The target is a CENP-V/GFA domain-containing protein from Gammaproteobacteria. Its site combines nonpolar and charged side chains on strands with neighbouring helical residues and loops that carry aromatic rings. All structures and outcomes here are computed predictions, with no binding measured.

Target sequence: MKFPITGGCLCGAVRYEIGAKPVRMVNCHCRTCQKSSGSPYMALLFVPASALKVDGNYREFPTVAASGNTVYRAFCPQCGTPLFGRNSAFTQLRPVAAMSLDDPDLYRPELDMWVADAPSWDLMNPGLPKYPGNFWQTAD

Starting design, a 74-residue minibinder: LNLAKMPPGEPMFYFEVRYEEIKYLWSEGMSKSELEAAIQEVLDQIDKYLSPNYPDAIDMKRRLNELLAEVRAQ

The predicted pose of the binder on its target:
Amino acid sequence: MKFPITGGCLCGAVRYEIGAKPVRMVNCHCRTCQKSSGSPYMALLFVPASALKVDGNYREFPTVAASGNTVYRAFCPQCGTPLFGRNSAFTQLRPVAAMSLDDPDLYRPELDMWVADAPSWDLMNPGLPKYPGNFWQTAD
Amino acid sequence: LNLAKMPPGEPMFYFEVRYEEIKYLWSEGMSKSELEAAIQEVLDQIDKYLSPNYPDAIDMKRRLNELLAEVRAQ
């Protein structure tokens, strides 16, 4: 894998570089990801926050989770492309919308999470592990 | 970040994030002493929160100790 991994929004106003190997690549089927993407799931790369460098002005939309943490979803205010996020509970981690990568073939999904929210027509790769909620919150 | 709130089924996710972060910070010029401290912090957290017999913990500790040796040799 060659660094930096690059991406950006549809109109080019927001660009980013990823300087570190993604820790996980996951399909998130939660209702918030459905609404923010307009798709049955969002393809997510999880990267160290320090390794994500952004150029351009993006806007964030906050959602307060039941745990009390805030999830911020960043998007381009010109074209609406979802780009990346941050979670107040895991400040060292940045989810990145994998379909905003310049090379979408770098995405290799490892699992499906939040499958409890998936609509009945959401067909998934049966060879991937399935998590009803977050893959890191199995017995909270 | 509060490790006591990490889900029991995926505690390795946090440690993997820290491992990749340390490698990135090293490539960006973080000092030897800061890198050693960061690596040791993660090793200590693994010992605090995971069984010493958990295979993924053993492997992460091996990788972190290899990284520590490389940092010390620079």

The binder's first helix lies across the site. Its Phe13 sits among target Val23, Arg24, Phe46, Leu93, Phe135 and Trp136, while its Tyr24 covers target Gly19, Ala20, Ser50 and Ala51. Binder Glu10 and Glu16 form salt bridges with target Arg24, and binder Glu28 with target Lys53. The binder's N-terminal loop touches target Phe90 and Trp136. Each candidate mutates the working design, meaning the best binder so far, and is compared with it. Residues belong to the binder unless marked as the target's.

The first candidate combines Phe13 to Ala with Glu21 to Asn, and computed binding falls sharply. The model cannot place this binder reliably. Alanine removes the ring from a largely hydrophobic cluster, a plausible cause, but Glu21, which lay against target Pro48, changes too.

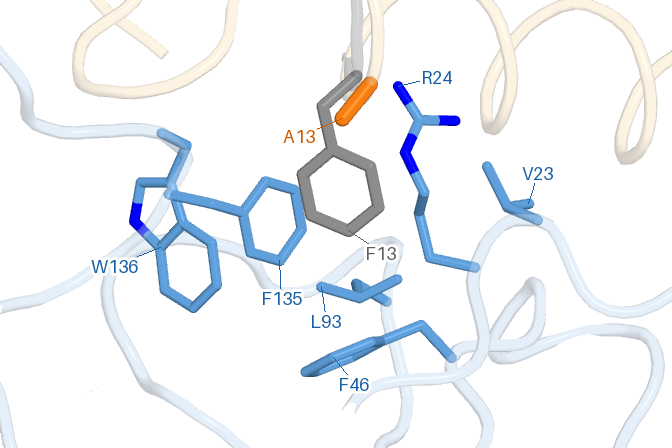
Phe13 to Ala on the earlier pose, with the old side chain gray, the new one orange, and target residues including Phe46, Leu93 and Trp136 blue. These views use one predicted model apiece and draw its polar contacts as dashes; the text follows the consensus of the predictions, so the two can differ.

Phe13 to Glu, on its own, is predicted to weaken binding greatly. No dependable complex emerges. Burying a carboxylate among the ring's nonpolar neighbours would probably cost more than nearby target Arg24 could repay.

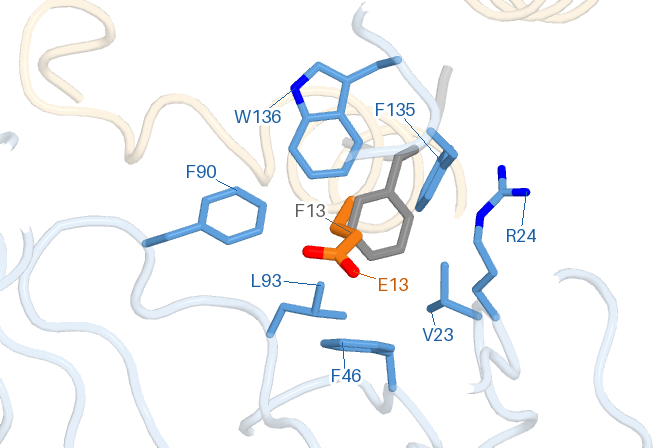
Phe13 to Glu, with target Val23, Arg24, Phe46 and Phe135.

With Tyr24 to Ile, the binder is far less likely to bind, by the model, and its position becomes uncertain. A flat ring can lie over small residues such as target Gly19 and Ala20, whereas the shorter, branched isoleucine presumably cannot cover them as well.

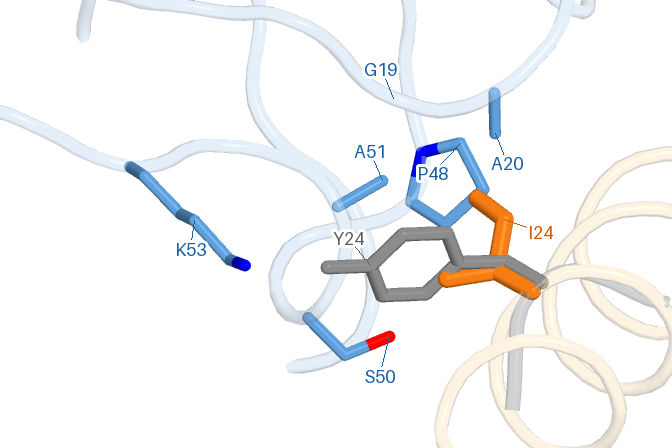
Tyr24 to Ile on the earlier pose, with target Gly19, Ala20, Ser50 and Ala51.

Glu10 to Gln is predicted to be neutral and is not kept. The amide gives up the salt bridge to target Arg24 and the contact with target Trp136. However, the binder shifts, bringing Leu1 against target Phe46 and Pro95, and Asn2 against target Trp114, which may offset the loss.

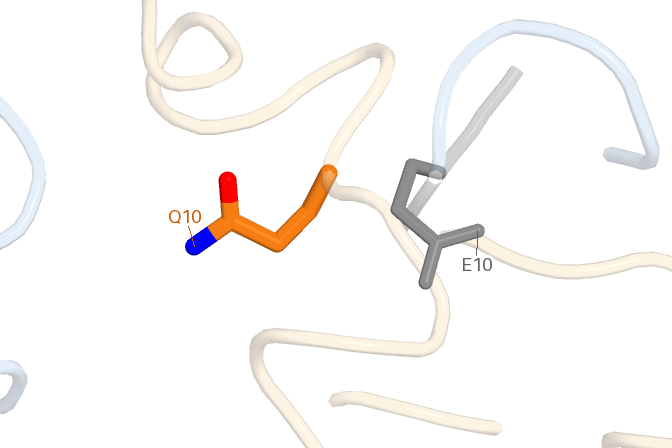
Glu10 to Gln, with the old binder laid onto the new pose and no target residue near enough to draw.

Pairing Phe13 to Tyr with Glu21 to Leu sends computed binding far down. There is no trustworthy structure to inspect. Tyrosine may force a hydroxyl into the hydrophobic cluster, while leucine removes a charge near target Pro48, and either could be responsible.

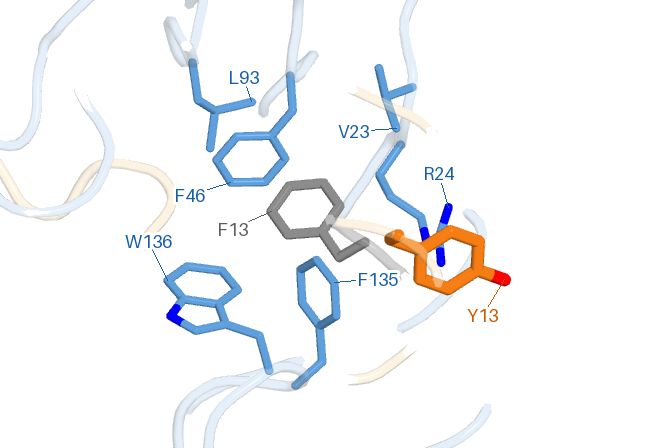
Phe13 to Tyr on the earlier pose, with target Phe46, Leu93, Phe135 and Trp136.

Leu1 to Trp with Tyr24 to Leu is predicted to be strongly deleterious, leaving no settled binding mode. Tryptophan adds bulk where leucine met target Phe90, and position 24 again loses its ring. The isoleucine result makes the latter a reasonable suspect, without clearing the former.

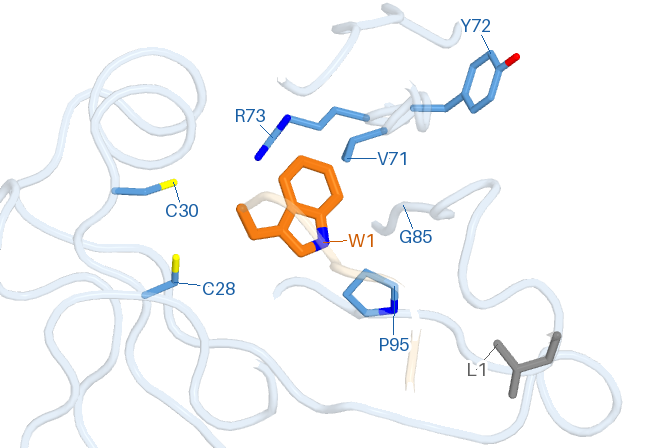
Leu1 to Trp on the earlier pose, with target Cys28, Cys30, Tyr72 and Pro95.

Leu1 to Ile with Trp26 to Arg is predicted to strengthen binding, and both enter the working design. Ile1 keeps the contact with target Phe90 and adds a main-chain hydrogen bond to the backbone of target Ala89, although Glu10 leaves target Trp136. Position 26 has no consistent target contact before or after, and arginine may simply suit solvent better. The credit cannot be divided.

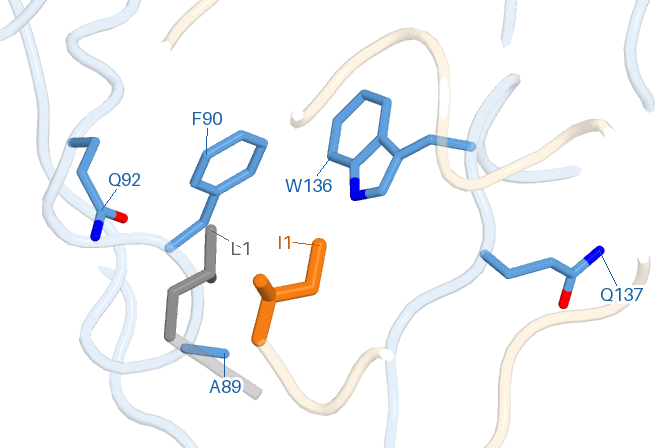
Leu1 to Ile, with target Ala89, Phe90 and Gln92.

Ile1 to Arg together with Glu21 to Met makes binding much less likely, by the model, which finds no reliable placement. A charge replaces the nonpolar side chain beside target Phe90, and methionine cannot reproduce the hydrogen bond that Glu21 now makes to target Ser50. Both may contribute.

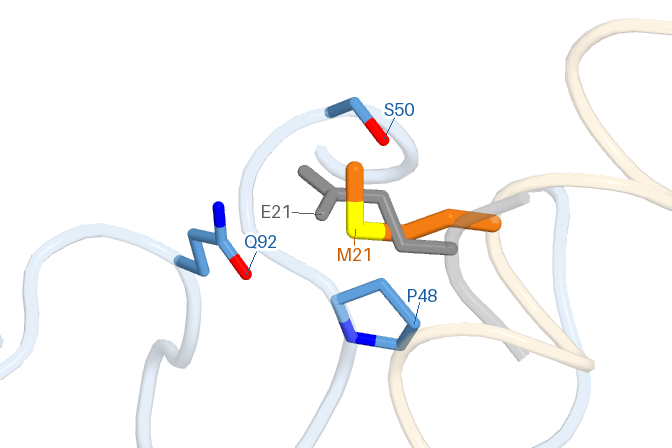
Glu21 to Met, with target Pro48, Ser50 and Gln92.

For Glu21 to Asp plus Tyr24 to Met, computed binding drops steeply and the complex is poorly defined. Aspartate may be too short to reach target Ser50. Methionine lacks both the ring and the hydroxyl of Tyr24, which in the working design also hydrogen bonds to target Lys53.

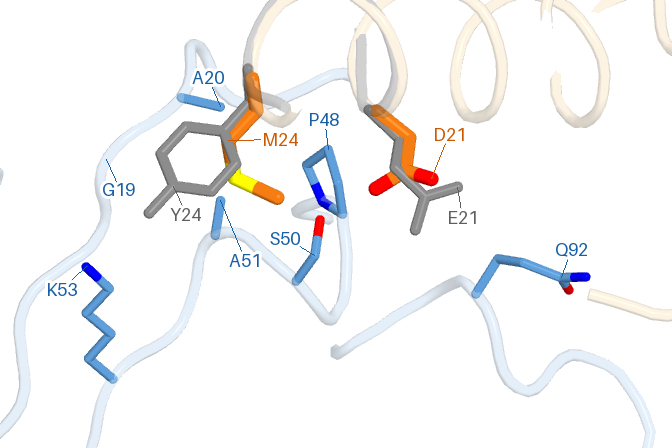
Tyr24 to Met and Glu21 to Asp on the earlier pose, with target Ala20, Pro48, Ser50 and Lys53.

Pro7 to Asn leaves computed binding about level, so proline stays. Proline rests against target Gln137, and asparagine only grazes target Gln137 and Thr138. Neither appears to offer an advantage in this arrangement of the loop.

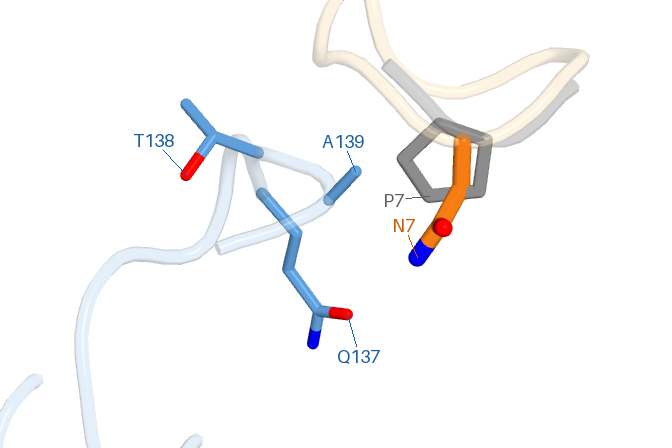
Pro7 to Asn, with target Gln137, Thr138 and Ala139.

Tyr24 to Asn is predicted to weaken binding severely, with no convincing placement on the target. Asparagine can form hydrogen bonds, but is probably too small to cover the tyrosine's patch and reach target Lys53. Polarity alone seems no better a substitute than hydrophobicity alone.

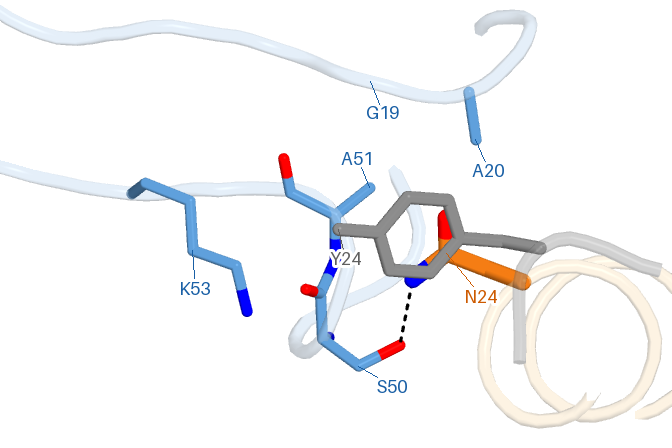
Tyr24 to Asn, with target Gly19, Ala20, Ser50, Ala51 and Lys53.

Gly9 to Arg with Ala38 to Lys raises computed binding, and both are carried forward. Where glycine made no lasting contact, Arg9 lies along target Phe135, Trp136 and Gln137, and arginine's flat, charged tip generally suits aromatic neighbours. Glu10 gains a salt bridge to target Arg24 and contact with target Phe135, and Val17 reaches target Leu93, while Glu21 lets go of target Pro48 and Ser50. Position 38, on the second helix, stays off the interface, so Arg9 is the likelier contributor, though it is not tested alone.

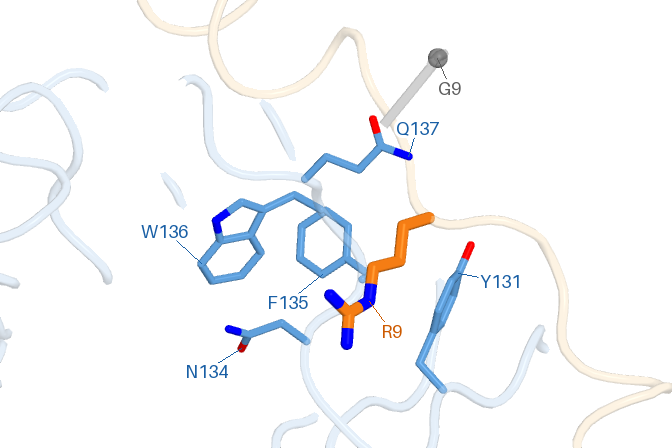
Gly9 to Arg, with the old binder laid onto the new pose beside target Phe135, Trp136 and Gln137.

Pro7 to Asn, made in this new background, is predicted to strengthen binding greatly and joins the working design. Proline here touched target Tyr131. Asparagine instead lies against target Phe135, Trp136 and Gln137, hydrogen bonding to the backbone of target Phe135 while its main chain pairs with that of target Trp136. Further hydrogen bonds link the backbones of Lys5 and target Thr138, Arg9 and the backbone of target Lys130, and Glu10 and target Tyr131. A mutation's value depends on context: the preceding pair may have positioned the loop so that asparagine can find partners.

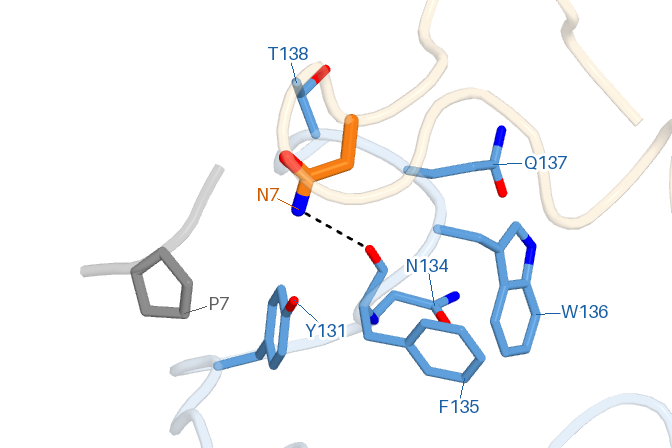
Pro7 to Asn, with the old binder laid onto the new pose beside target Tyr131, Phe135, Trp136 and Thr138.

Pro8 to Thr with Glu20 to Arg is predicted to be highly deleterious. Position 8 loses a glancing contact with target Thr138, and perhaps some useful rigidity. Glu20 lay against target Val23 and Pro48. Arginine hydrogen bonds to the backbone of target Lys21 and Pro22, but brings its positive charge close to that lysine's, a repulsion that may outweigh the new bonds.

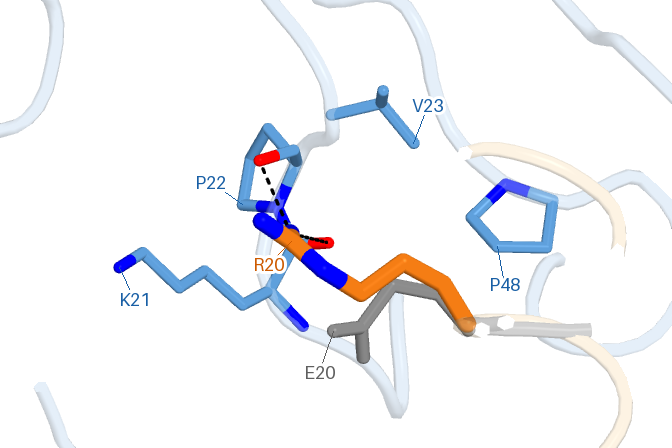
Glu20 to Arg, with target Lys21, Pro22, Val23 and Pro48.

A candidate carrying Met6 to Thr and Tyr14 to Pro is far less likely to bind, by the model. Position 6 loses faint contacts with target Trp136, Gln137 and Thr138, while position 14 still meets target Phe90. These small changes explain little. Proline lacks a backbone amide hydrogen and may disturb the helix next to Phe13.

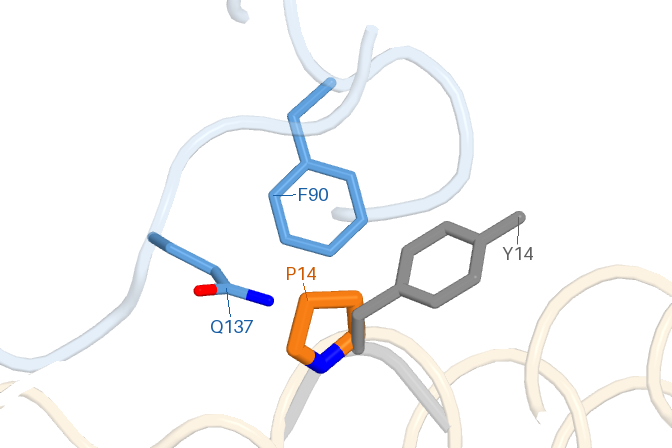
Tyr14 to Pro, with target Phe90 and Gln137.

With Ile1 to Tyr and Arg9 to Met, computed binding goes down sharply. Tyr1 preserves the contacts with target Ala89 and Phe90, but Met9 loses arginine's hold on target Lys130 and Tyr131. The hydrogen bonds from Lys5 to target Thr138 and from Asn7 to target Phe135 also disappear. This suggests that Arg9 supports the wider loop network, although Tyr1 may share the blame.

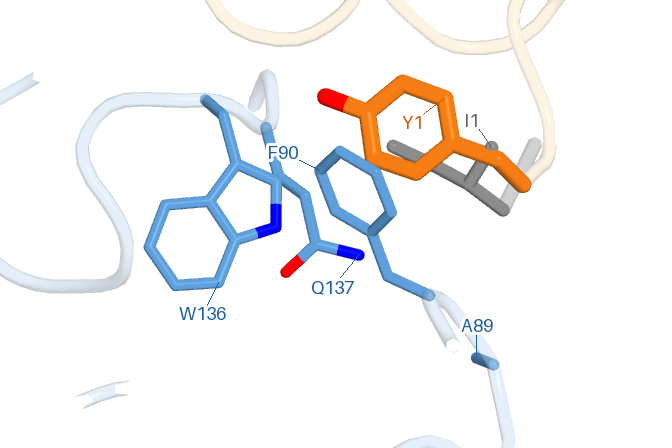
Ile1 to Tyr, with target Ala89, Phe90, Trp136 and Gln137.

Val17 to Ile plus Glu20 to Trp is predicted to weaken binding by a wide margin. Isoleucine keeps valine's neighbours, target Val23, Phe90, Gln92 and Leu93. Tryptophan stays on target Val23 and trades target Pro48 for target Lys21. Crowding or the lost negative charge could matter, but the contacts give no clear explanation.

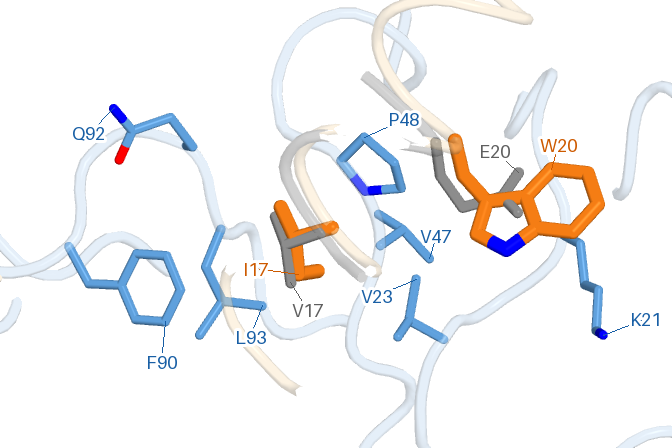
Val17 to Ile and Glu20 to Trp, with target Lys21, Val23, Pro48, Phe90 and Leu93.

Glu20 to Gln with Glu21 to Asp lowers computed binding, though less drastically. Gln20 keeps target Pro48 but loses target Val23, and the shorter Asp21 only brushes target Gln92, which glutamate lay against. Tyr24 also loses its contact with target Ala20 and its hydrogen bond to target Lys53. A new salt bridge from Lys5 to target Asp140 apparently does not compensate.

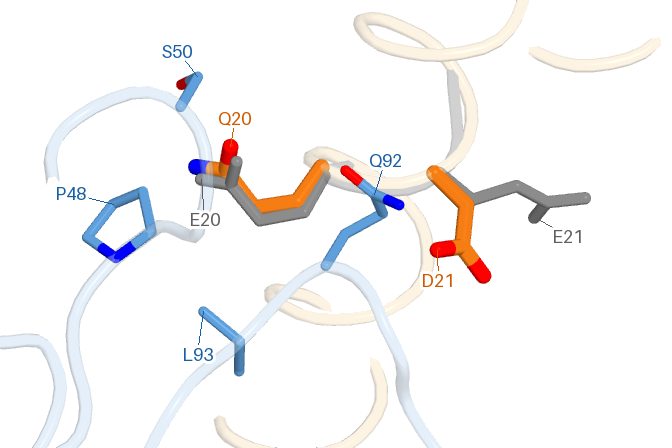
Glu20 to Gln and Glu21 to Asp, with the old binder laid onto the new pose beside target Pro48, Ser50 and Gln92.

Arg18 to Lys is predicted to be strongly deleterious, despite conserving the charge. Arginine rests against target Gln92, whereas lysine finds no stable partner. Val17 also loses target Phe90, Glu21 moves from target Gln92 to target Pro48, and Tyr24 no longer bonds to target Lys53. Arginine's reach and broad tip may help seat the whole helix.

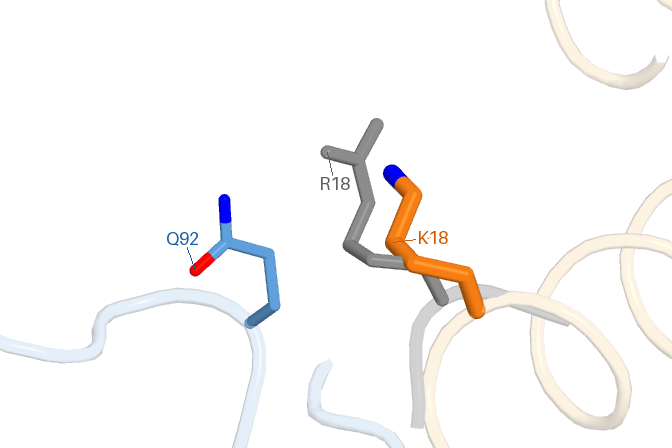
Arg18 to Lys, with target Gln92.

The best design overall carries Leu1 to Ile, Pro7 to Asn, Gly9 to Arg, Trp26 to Arg and Ala38 to Lys. It is predicted to bind far better than the start, and its interface is modelled with confidence.

Final sequence: INLAKMNPREPMFYFEVRYEEIKYLRSEGMSKSELEAKIQEVLDQIDKYLSPNYPDAIDMKRRLNELLAEVRAQ

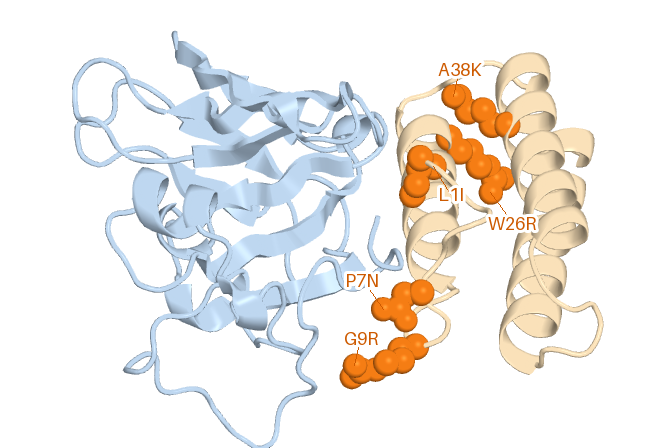
The final complex, with the target pale blue, the binder pale orange and side chains that differ from the start as orange spheres.

The predictions favor a helix with two aromatic anchors: phenylalanine at position 13, in the cluster around target Phe46, Leu93 and Phe135, and tyrosine at 24, covering small residues and hydrogen bonding to target Lys53. Between them, they favor keeping Arg18 and, on the less direct evidence of paired mutations, Tyr14, Val17, Glu20 and Glu21. Glutamates at 10 and 16 pair with target Arg24, and one at 28 with target Lys53, although the charge at 10 is dispensable in the starting design and the other two are untested.

The predicted gains all accompany changes in the N-terminal loop. The model favors isoleucine at 1 beside target Phe90, and asparagine at 7 with arginine at 9, polar side chains that bond to the target backbone at Phe135 and Lys130. It disfavors a charge at 13, a non-aromatic residue at 24 and lysine at 18. More tentatively, it also argues against proline within the first helix and a positive or bulky side chain at 20, beside target Lys21.